# Nanobody variants against archaeal prefoldin subunit beta

Target, prefoldin subunit beta from Archaea: MENDKMEIAQQLQIVVGEVQAVRQQIASLNAQVRELEGTIVAVSKQPDDLALHRQMGSILIEVEDREQLMQDLKLTLNQMASAVESMSQREKELVETYDKLKESLEG

Starting nanobody (numbered sequentially along the chain): EVQLVESGGGLVQPGGSLTLSCAASGFTLSIYIMAWYRQAPGKKRELVAGILGYGGSEYMDSVKGRFTISRDNAKNSVYLQMNSLRAEDTAVYYCARVSSGDWDDPDDADSWGQGTLVTVSS

Modelled complex:
């Protein structure tokens, strides 16, 4: 009885850590998505007669195909949207595990 | 399963307005890219408007200034406000979730609704 409650309490601490980690990952990914959307909007507003450049390490390379750049950026957003959905589902499962463990400890 | 249900189509006179709605189920809109397409009789399906997760939007040239795409993530819905309607806007309108980076190509959407008919006729 006492050893079982000690093990449940230790499992709660592990799950709390996992929830915090997943929440931090979701927040980081959402911040990256907002930055990428800002880039997409900025590119879409650039006049066609102005050259665009992307950074590759320490050099700038002119973007030859704006439509392909925009497609690549949107594809990245799609992949990020799927990742955010998956991580949000993971968070829900961890919170449910936390709730079950907490009730076992308190009952 | 992913489902998109369009509504709000109908018969309207030139110069009139309609609001189309797209209710999503089986997934959360969240930050997914969503779009409206249309298909006129005898024509290929074409992009009308697209919207990013945080609201950035693009429109085909012929509808700029007349149509407005929006999203309400709390209602899991996407909207198309259509103003100053013209006969050439007559089509079946489809809501779609974009799965690739080329939303100009309708074959790259991964989920479609059944469509809602908009008829602009005097």
């Amino acid at each position: 009885m006492e050893n079982d409650k000690m093990e449940i309490a230790q499992q709660l601490q592990i799950v709390v850590g996992e929830v915090q980690a997943v929440r931090q990952q979701i927040a980081s990914l959402n911040a990256q998505v907002r930055e990428l959307e800002g880039t997409i909007v900025a590119v879409s507003k650039q006049p066609d007669d102005l050259a665009l450049h992307r950074q590759m390490g320490s050099i700038l390379i002119e973007v030859e195909d704006r439509e392909q750049l925009m497609q690549d950026l949107k594809l990245t957003l799609n992949q990020m949207a799927s990742a955010v959905e998956s991580m949000s589902q993971r968070e829900k499962e961890l919170v449910e595990t936390y709730d079950k463990l907490k009730e076992s400890l308190e009952g | 399963e992913v489902q998109l249900v369009e509504s709000g189509g109908g018969l309207v006179q030139p110069g009139g307005s309609l609001t189309l709605s797209c209710a999503a189920s089986g997934f959360t809109l969240s930050i997914y890219i969503m779009a409206w397409y249309r298909q006129a009789p005898g024509k290929k399906r074409e992009l009308v408007a697209g919207i990013l997760g945080y609201g950035g939007s693009e429109y085909m040239d012929s509808v700029k200034g007349r149509f407005t795409i929006s999203r309400d993530n709390a209602k899991n819905s996407v909207y198309l406000q259509m103003n100053s309607l013209r006969a050439e806007d007559t089509a079946v309108y489809y809501c779609a979730r974009v799965s690739s980076g080329d939303w100009d190509d309708p074959d790259d959407a991964d989920s479609w609704g059944q469509g809602t008919l908009v008829t602009v006729s005097s």

All structures and binding outcomes here are computed predictions, and none comes from an assay.

## 1. Ile31→Tyr

For this binder, Ile31→Tyr in CDR1 is predicted to hinder binding. The isoleucine rests on a nonpolar patch formed by target Val33, Ala81 and Val84. With tyrosine, the nanobody has no reliable placement on the target, so its contacts are unknown. The larger, more polar side chain may not fit this patch as the loop currently sits. The starting nanobody remains the template, meaning the best design so far and the one on which the next change is made.

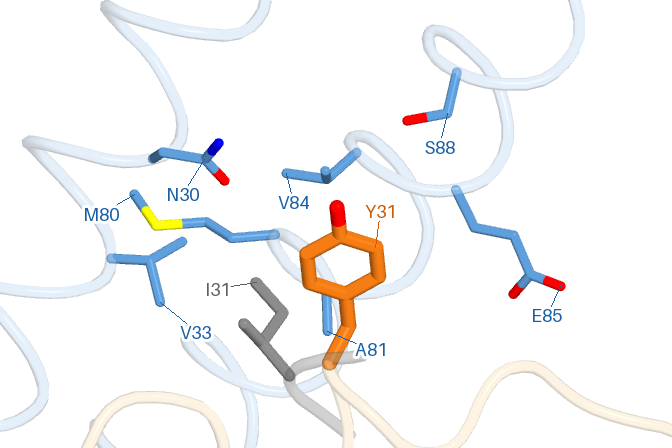
Binder Ile31→Tyr near target Val33, Ala81, Val84 and Glu85, with the old side chain in gray, the new one in orange and target residues in blue. Here and below, any dashes link polar atoms that lie close in one sampled model; the text follows the consensus of the predictions, so the two can differ.

## 2. Tyr54→Lys

The Tyr54→Lys variant's predicted affinity sinks below the template's. In CDR2, Tyr54 lies against target Val33, Arg34 and Glu37, and its backbone hydrogen-bonds to Glu37. Lysine could in principle pair with that glutamate, but the variant yields no trustworthy complex. A plausible reason is that a flexible chain cannot replace the ring's broad packing surface, and that its charge would sit near Arg34. Tyr54 stays.

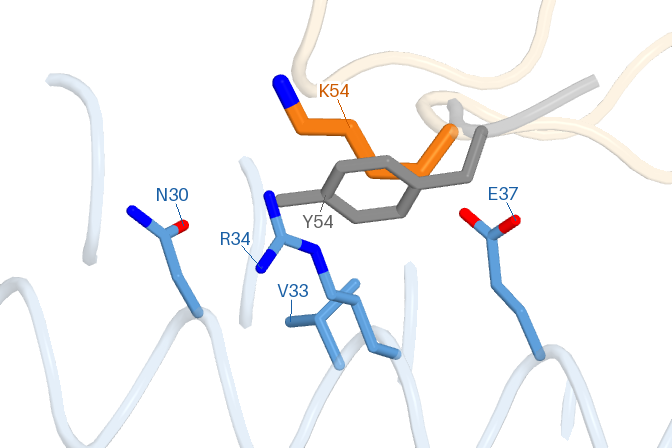
Binder Tyr54→Lys, overlaid on the template's pose, with target Asn30, Val33, Arg34 and Glu37.

## 3. Ile33→Asp

Were the binder to take on Ile33→Asp, the expected result would be a loss of binding strength. This CDR1 isoleucine packs against target Lys74 and Leu77, whereas the aspartate variant's position is uncertain. Although Lys74 offers an opposite charge, its long aliphatic stem and the nearby leucine probably suit a hydrophobic partner better than a carboxylate, which is costly to take out of water. The change is dropped.

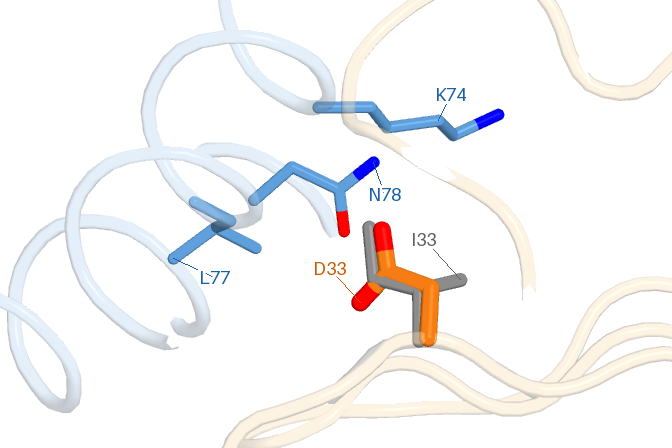
Binder Ile33→Asp, superposed on the template's pose, beside target Lys74, Leu77 and Asn78.

## 4. Tyr32→Val

For this binder, Tyr32→Val hinders modelled binding. Tyr32 in CDR1 covers target Ala81, Ser82 and Glu85 and forms a hydrogen bond to Glu85. No dependable structure emerges with valine. It is much shorter and has no hydroxyl, so it likely gives up both reach and the hydrogen bond. The template keeps Tyr32.

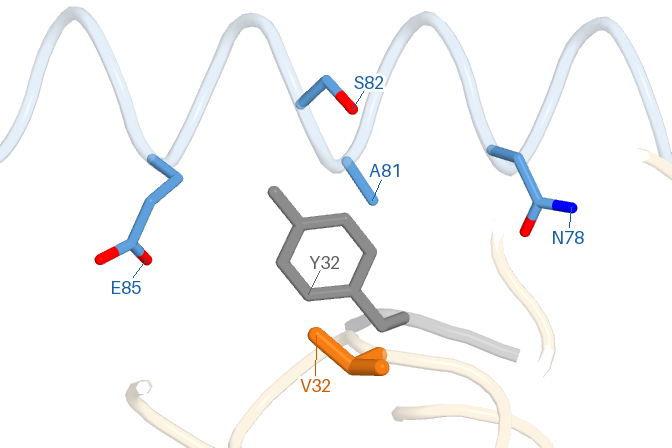
Binder Tyr32→Val with target Asn78, Ala81, Ser82 and Glu85.

## 5. Glu58→Asp

The Glu58→Asp variant's computed affinity rises above the template's. Glu58 in CDR2 forms a salt bridge with target Lys74. Aspartate keeps the charge but is one methylene shorter, and it makes no lasting contact with the target. The contacts do not explain the gain, though they show that a modelled salt bridge is not always worth keeping. This design becomes the template.

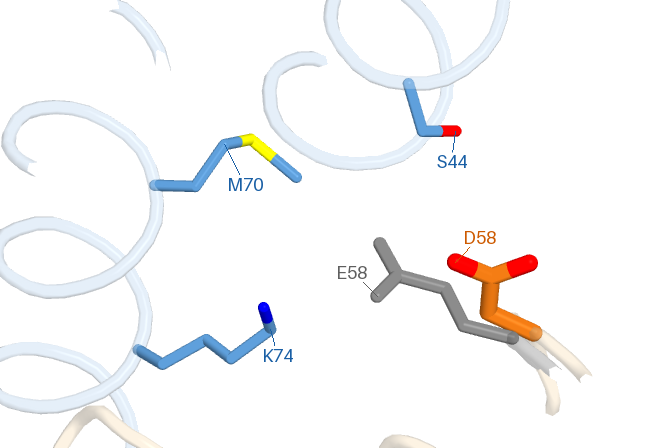
Binder Glu58→Asp with target Ser44, Met70 and Lys74.

## 6. Tyr54→Phe and Gly55→Glu

Were the binder to take on both Tyr54→Phe and Gly55→Glu in CDR2, the predicted result would be a large loss of binding. In the current template, Tyr54 hydrogen-bonds to target Asn30 in addition to its contacts with Val33, Arg34 and Glu37, while Gly55 only grazes Glu37.

The variant cannot be placed with any certainty. Phenylalanine removes the ring's hydroxyl, and glutamate brings a negative charge close to target Glu37. Either could be harmful, and this design cannot separate them. Neither change is kept.

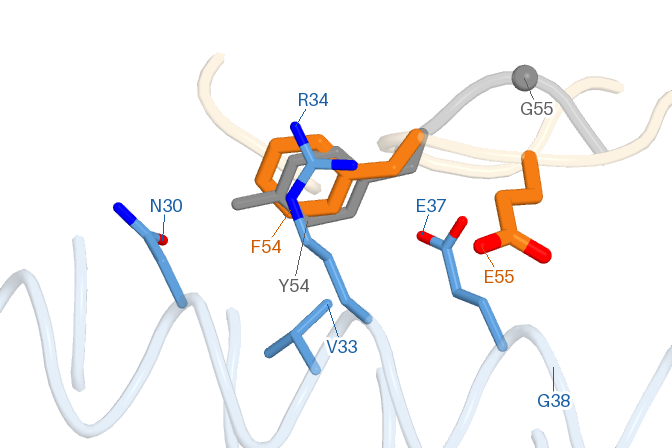
Binder Tyr54→Phe and Gly55→Glu near target Asn30, Val33, Arg34 and Glu37.

## 7. Ile31→Tyr

For the binder that now carries Asp58, Ile31→Tyr is predicted to hinder binding severely. Ile31 still sits on target Val33, Ala81 and Val84, and tyrosine again leaves the complex poorly defined. Because the change at position 58 leaves these neighbors as they were, the ring presumably meets the same problem of fit as in design 1. The template is unchanged.

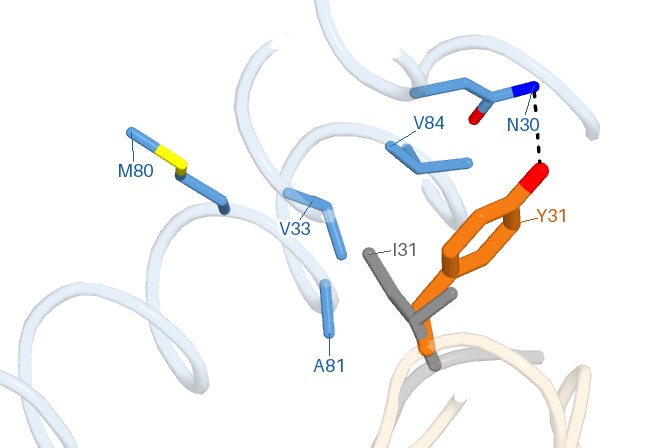
Binder Ile31→Tyr with target Asn30, Val33, Met80, Ala81 and Val84.

## 8. Tyr54→Asn and Gly101→Ala

With Tyr54→Asn and Gly101→Ala together, predicted affinity sinks far below the template's. Tyr54 spans target Asn30, Val33, Arg34 and Glu37, and Gly101 in CDR3 skims target Met70, Gln71, Lys74 and Leu75. The new design has no convincing bound arrangement. Asparagine may be too small to stand in for the ring, and even alanine's methyl group may crowd the target helix, but the loss cannot be assigned to either alone. Both changes are discarded.

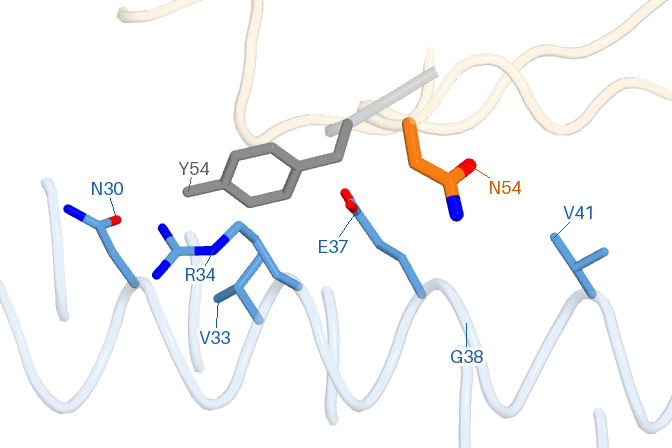
Binder Tyr54→Asn near target Asn30, Val33, Arg34 and Glu37.

## 9. Gly53→Leu and Ser100→Gly

Were the binder to take on Gly53→Leu in CDR2 and Ser100→Gly in CDR3, the computed result would be an improvement in binding. Both positions keep their backbone hydrogen bonds, 53 to target Glu37 and 100 to target Asn78, and the new leucine adds hydrophobic packing against target Leu77.

The surroundings also shift. The backbones of binder Gly55 and Gly56 now hydrogen-bond to Glu37. Binder Ile31 leaves target Val33 and Val84 and picks up Glu85, while binder Tyr32 loses contact with target Ala81. The leucine packing and the added backbone bonds plausibly outweigh these losses, although neither change is tested alone. Both enter the template.

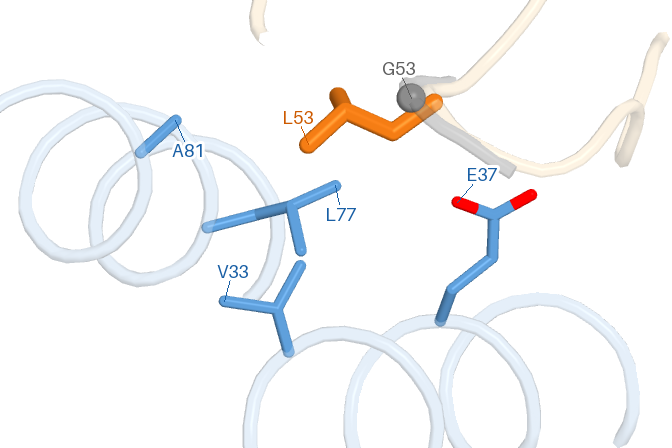
Binder Gly53→Leu with target Val33, Glu37, Leu77 and Ala81.

## 10. Gly55→Lys

For this binder, Gly55→Lys is expected to hinder binding. The CDR2 backbone still bonds to target Glu37, but the lysine forms no salt bridge with it. Elsewhere, binder Thr28 gains a hydrogen bond to target Glu85, and target Asn78 gains packing from binder Ile33 and a backbone hydrogen bond from binder Val98. These additions do not account for the decline. One possibility is that the loop relies on glycine's freedom to adopt unusual backbone angles. Gly55 is retained.

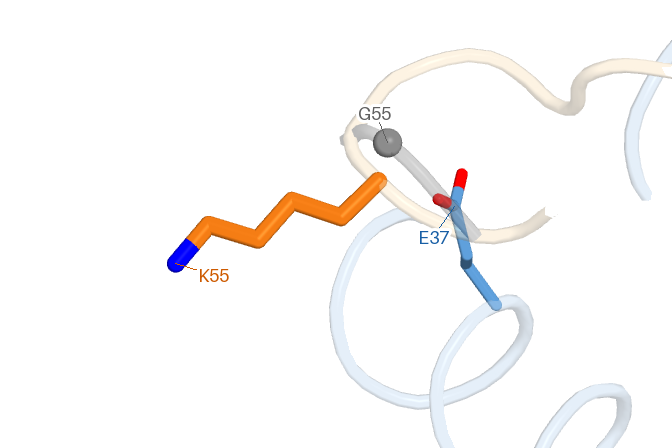
Binder Gly55→Lys beside target Glu37.

## 11. Ser99→Thr

The Ser99→Thr variant's modelled affinity stays about level with the template's. This CDR3 residue bonds to target Asn78 through its backbone, which threonine does too, so the extra methyl group probably matters little. Binder Leu52 loses its contact with target Leu77 at no evident net cost. The template keeps Ser99.

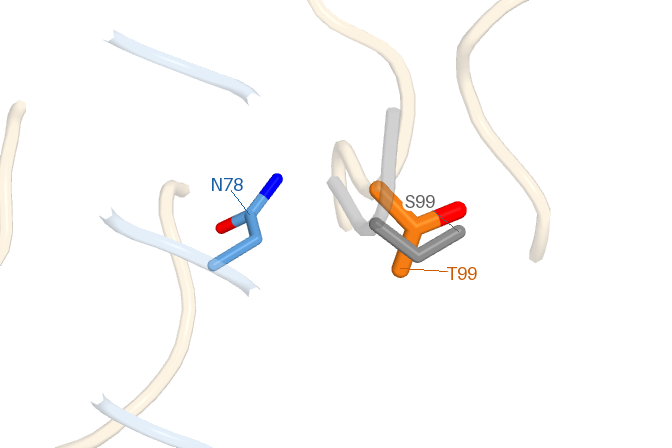
Binder Ser99→Thr beside target Asn78.

## 12. Gly101→Tyr

Were the binder to take on Gly101→Tyr, the predicted result would be a steep loss of binding. Gly101 lets CDR3 brush past target Met70, Gln71, Lys74 and Leu75, and with tyrosine there is no credible model of the complex. Light contact at a glycine can look like room to fill, but here the backbone may pass too close to the helix for a ring, or may need glycine's flexibility. The change is not kept.

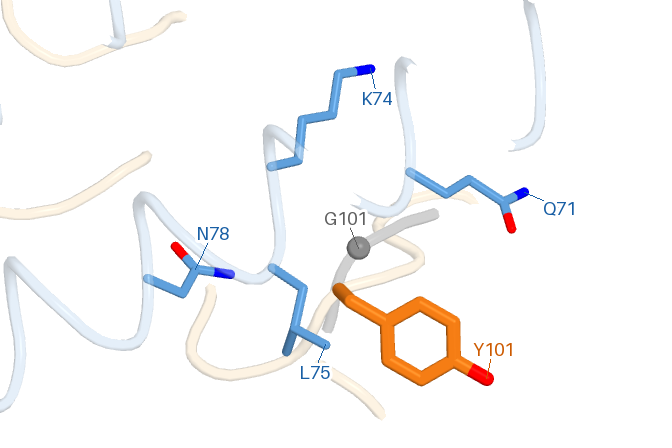
Binder Gly101→Tyr with target Gln71, Lys74, Leu75 and Asn78.

## 13. Leu52→Ile

For this binder, Leu52→Ile greatly hinders computed binding. Leu52 in CDR2 nestles among target Glu37, Ile40 and Leu77, bridging two helical stretches. The isoleucine variant finds no well-defined position on the target. The two residues are alike in size and hydrophobicity, which points to shape: branching next to the backbone may spoil the fit or the loop's conformation. Leu52 stays.

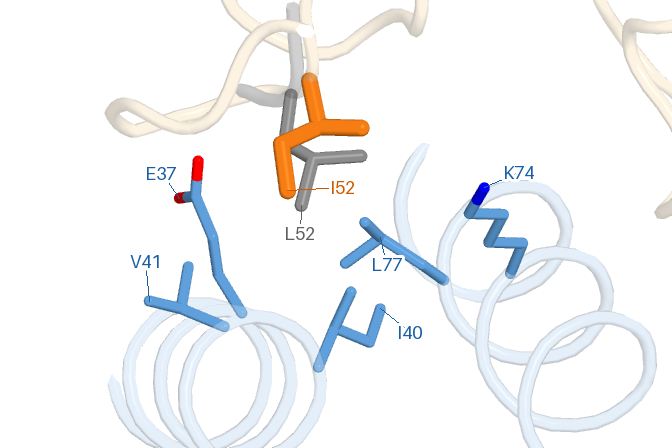
Binder Leu52→Ile with target Glu37, Ile40, Val41, Lys74 and Leu77.

## 14. Leu52→Asn

The Leu52→Asn variant's expected affinity falls far below the template's. Leucine's packing against target Glu37, Ile40 and Leu77 again gives way to an uncertain complex. Asparagine branches at the same point as leucine, but it would bring a polar amide into a largely nonpolar site. Together with design 13, this suggests that the position needs both leucine's shape and its hydrophobicity. The template is unchanged.

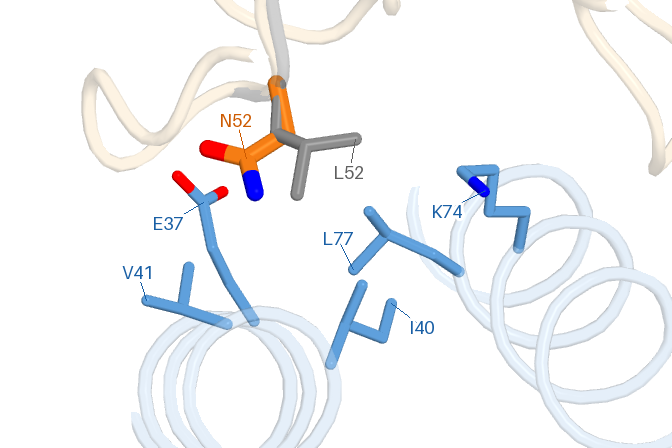
Binder Leu52→Asn, overlaid on the template's pose, with target Glu37, Ile40, Val41, Lys74 and Leu77.

## 15. Ile31→Tyr

Were the current binder to take on Ile31→Tyr, the predicted result would be an improvement in binding. Ile31 in this template touches target Ala81 and Glu85. Tyrosine instead packs against Val84 and Glu85 and reaches target Ser88 with a hydrogen bond, while binder Ile33 gains contact with target Asn78.

The same change lowers predicted binding in designs 1 and 7. The likely difference is the rearrangement in design 9, which takes position 31 away from target Val33 and may give the ring room to extend along the helix. This design becomes the template.

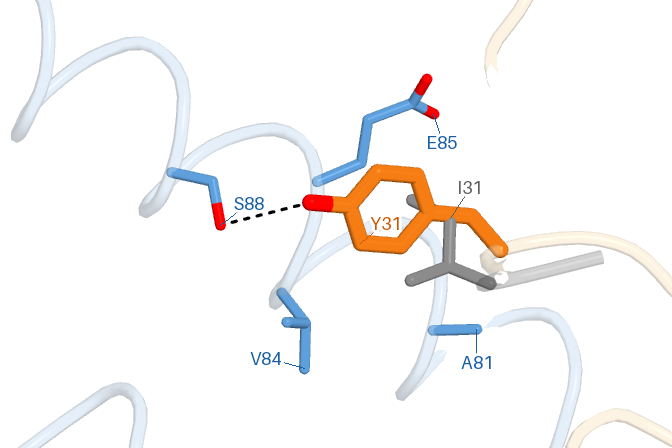
Binder Ile31→Tyr with target Ala81, Val84, Glu85 and Ser88.

## 16. Ser99→Met

For this binder, Ser99→Met is predicted to be roughly binding-neutral. Methionine preserves the CDR3 backbone hydrogen bond to target Asn78 and adds no contact of its own. As with threonine, the backbone appears to do the work at this position. Ser99 remains.

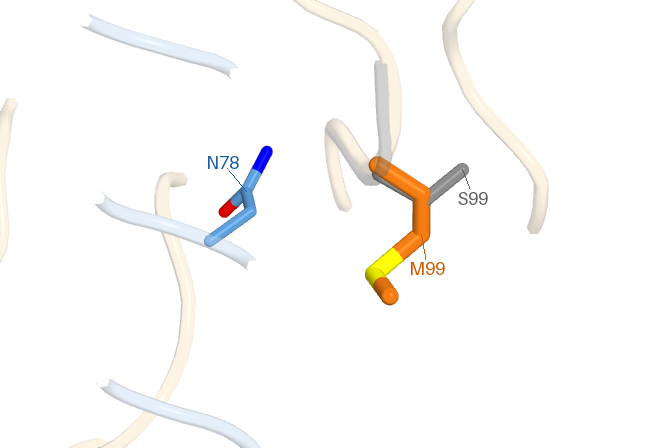
Binder Ser99→Met beside target Asn78.

## The final design

Design 15 is the best overall, with predicted binding far better than that of the starting nanobody. It carries Ile31→Tyr, Gly53→Leu, Glu58→Asp and Ser100→Gly, and its interface is modelled with confidence.

Final sequence: EVQLVESGGGLVQPGGSLTLSCAASGFTLSYYIMAWYRQAPGKKRELVAGILLYGGSDYMDSVKGRFTISRDNAKNSVYLQMNSLRAEDTAVYYCARVSGGDWDDPDDADSWGQGTLVTVSS

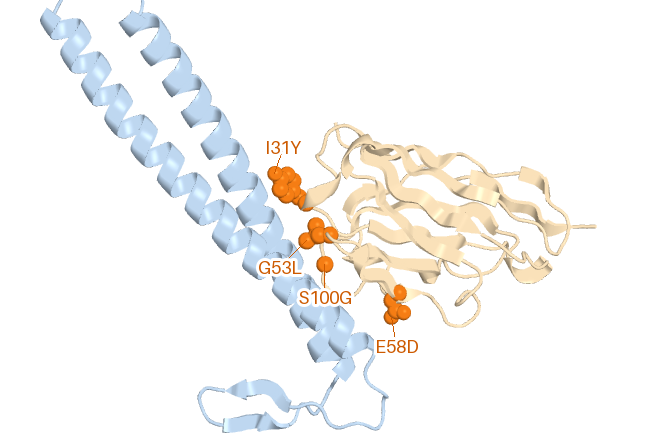
The whole final complex, with the target in pale blue, the binder in pale orange and the side chains that differ from the start as orange spheres.

## What this target wants from a binder

The predictions favor hydrophobic side chains around target Leu77, supplied by binder Ile33, Leu52 and Leu53. Leucine is strongly preferred at 52 over both isoleucine and asparagine. Tyrosines suit the more polar parts of the helices: binder Tyr54 lies on target Arg34 and Glu37, and binder Tyr32 packs against and bonds to target Glu85. Tyrosine at 31 extends the interface to target Ser88, but it is favored only in the template that carries Leu53 and Gly100.

Much of the modelled hydrogen bonding comes from the binder's backbone, with residues 53 to 56 engaging target Glu37 and residues 99 and 100 engaging target Asn78. Glycine is favored at 55 and 101, whereas 99 accepts serine, threonine or methionine. Further along CDR3, Asp102 bonds to target Gln71, Trp103 rests on target Lys74, and Asp104 sits near the like charge of target Glu67, although no design tests these positions.

The predictions argue against replacing the rings at 32 and 54 with non-aromatic side chains, putting polar groups at 33 or 52, and adding bulk at 101. They also give no support to choosing a residue for charge pairing alone: lysine at 54 or 55 and aspartate at 33 all lower computed binding despite an opposite charge nearby, and position 58 does better as an aspartate with no steady target contact than as a salt-bridged glutamate.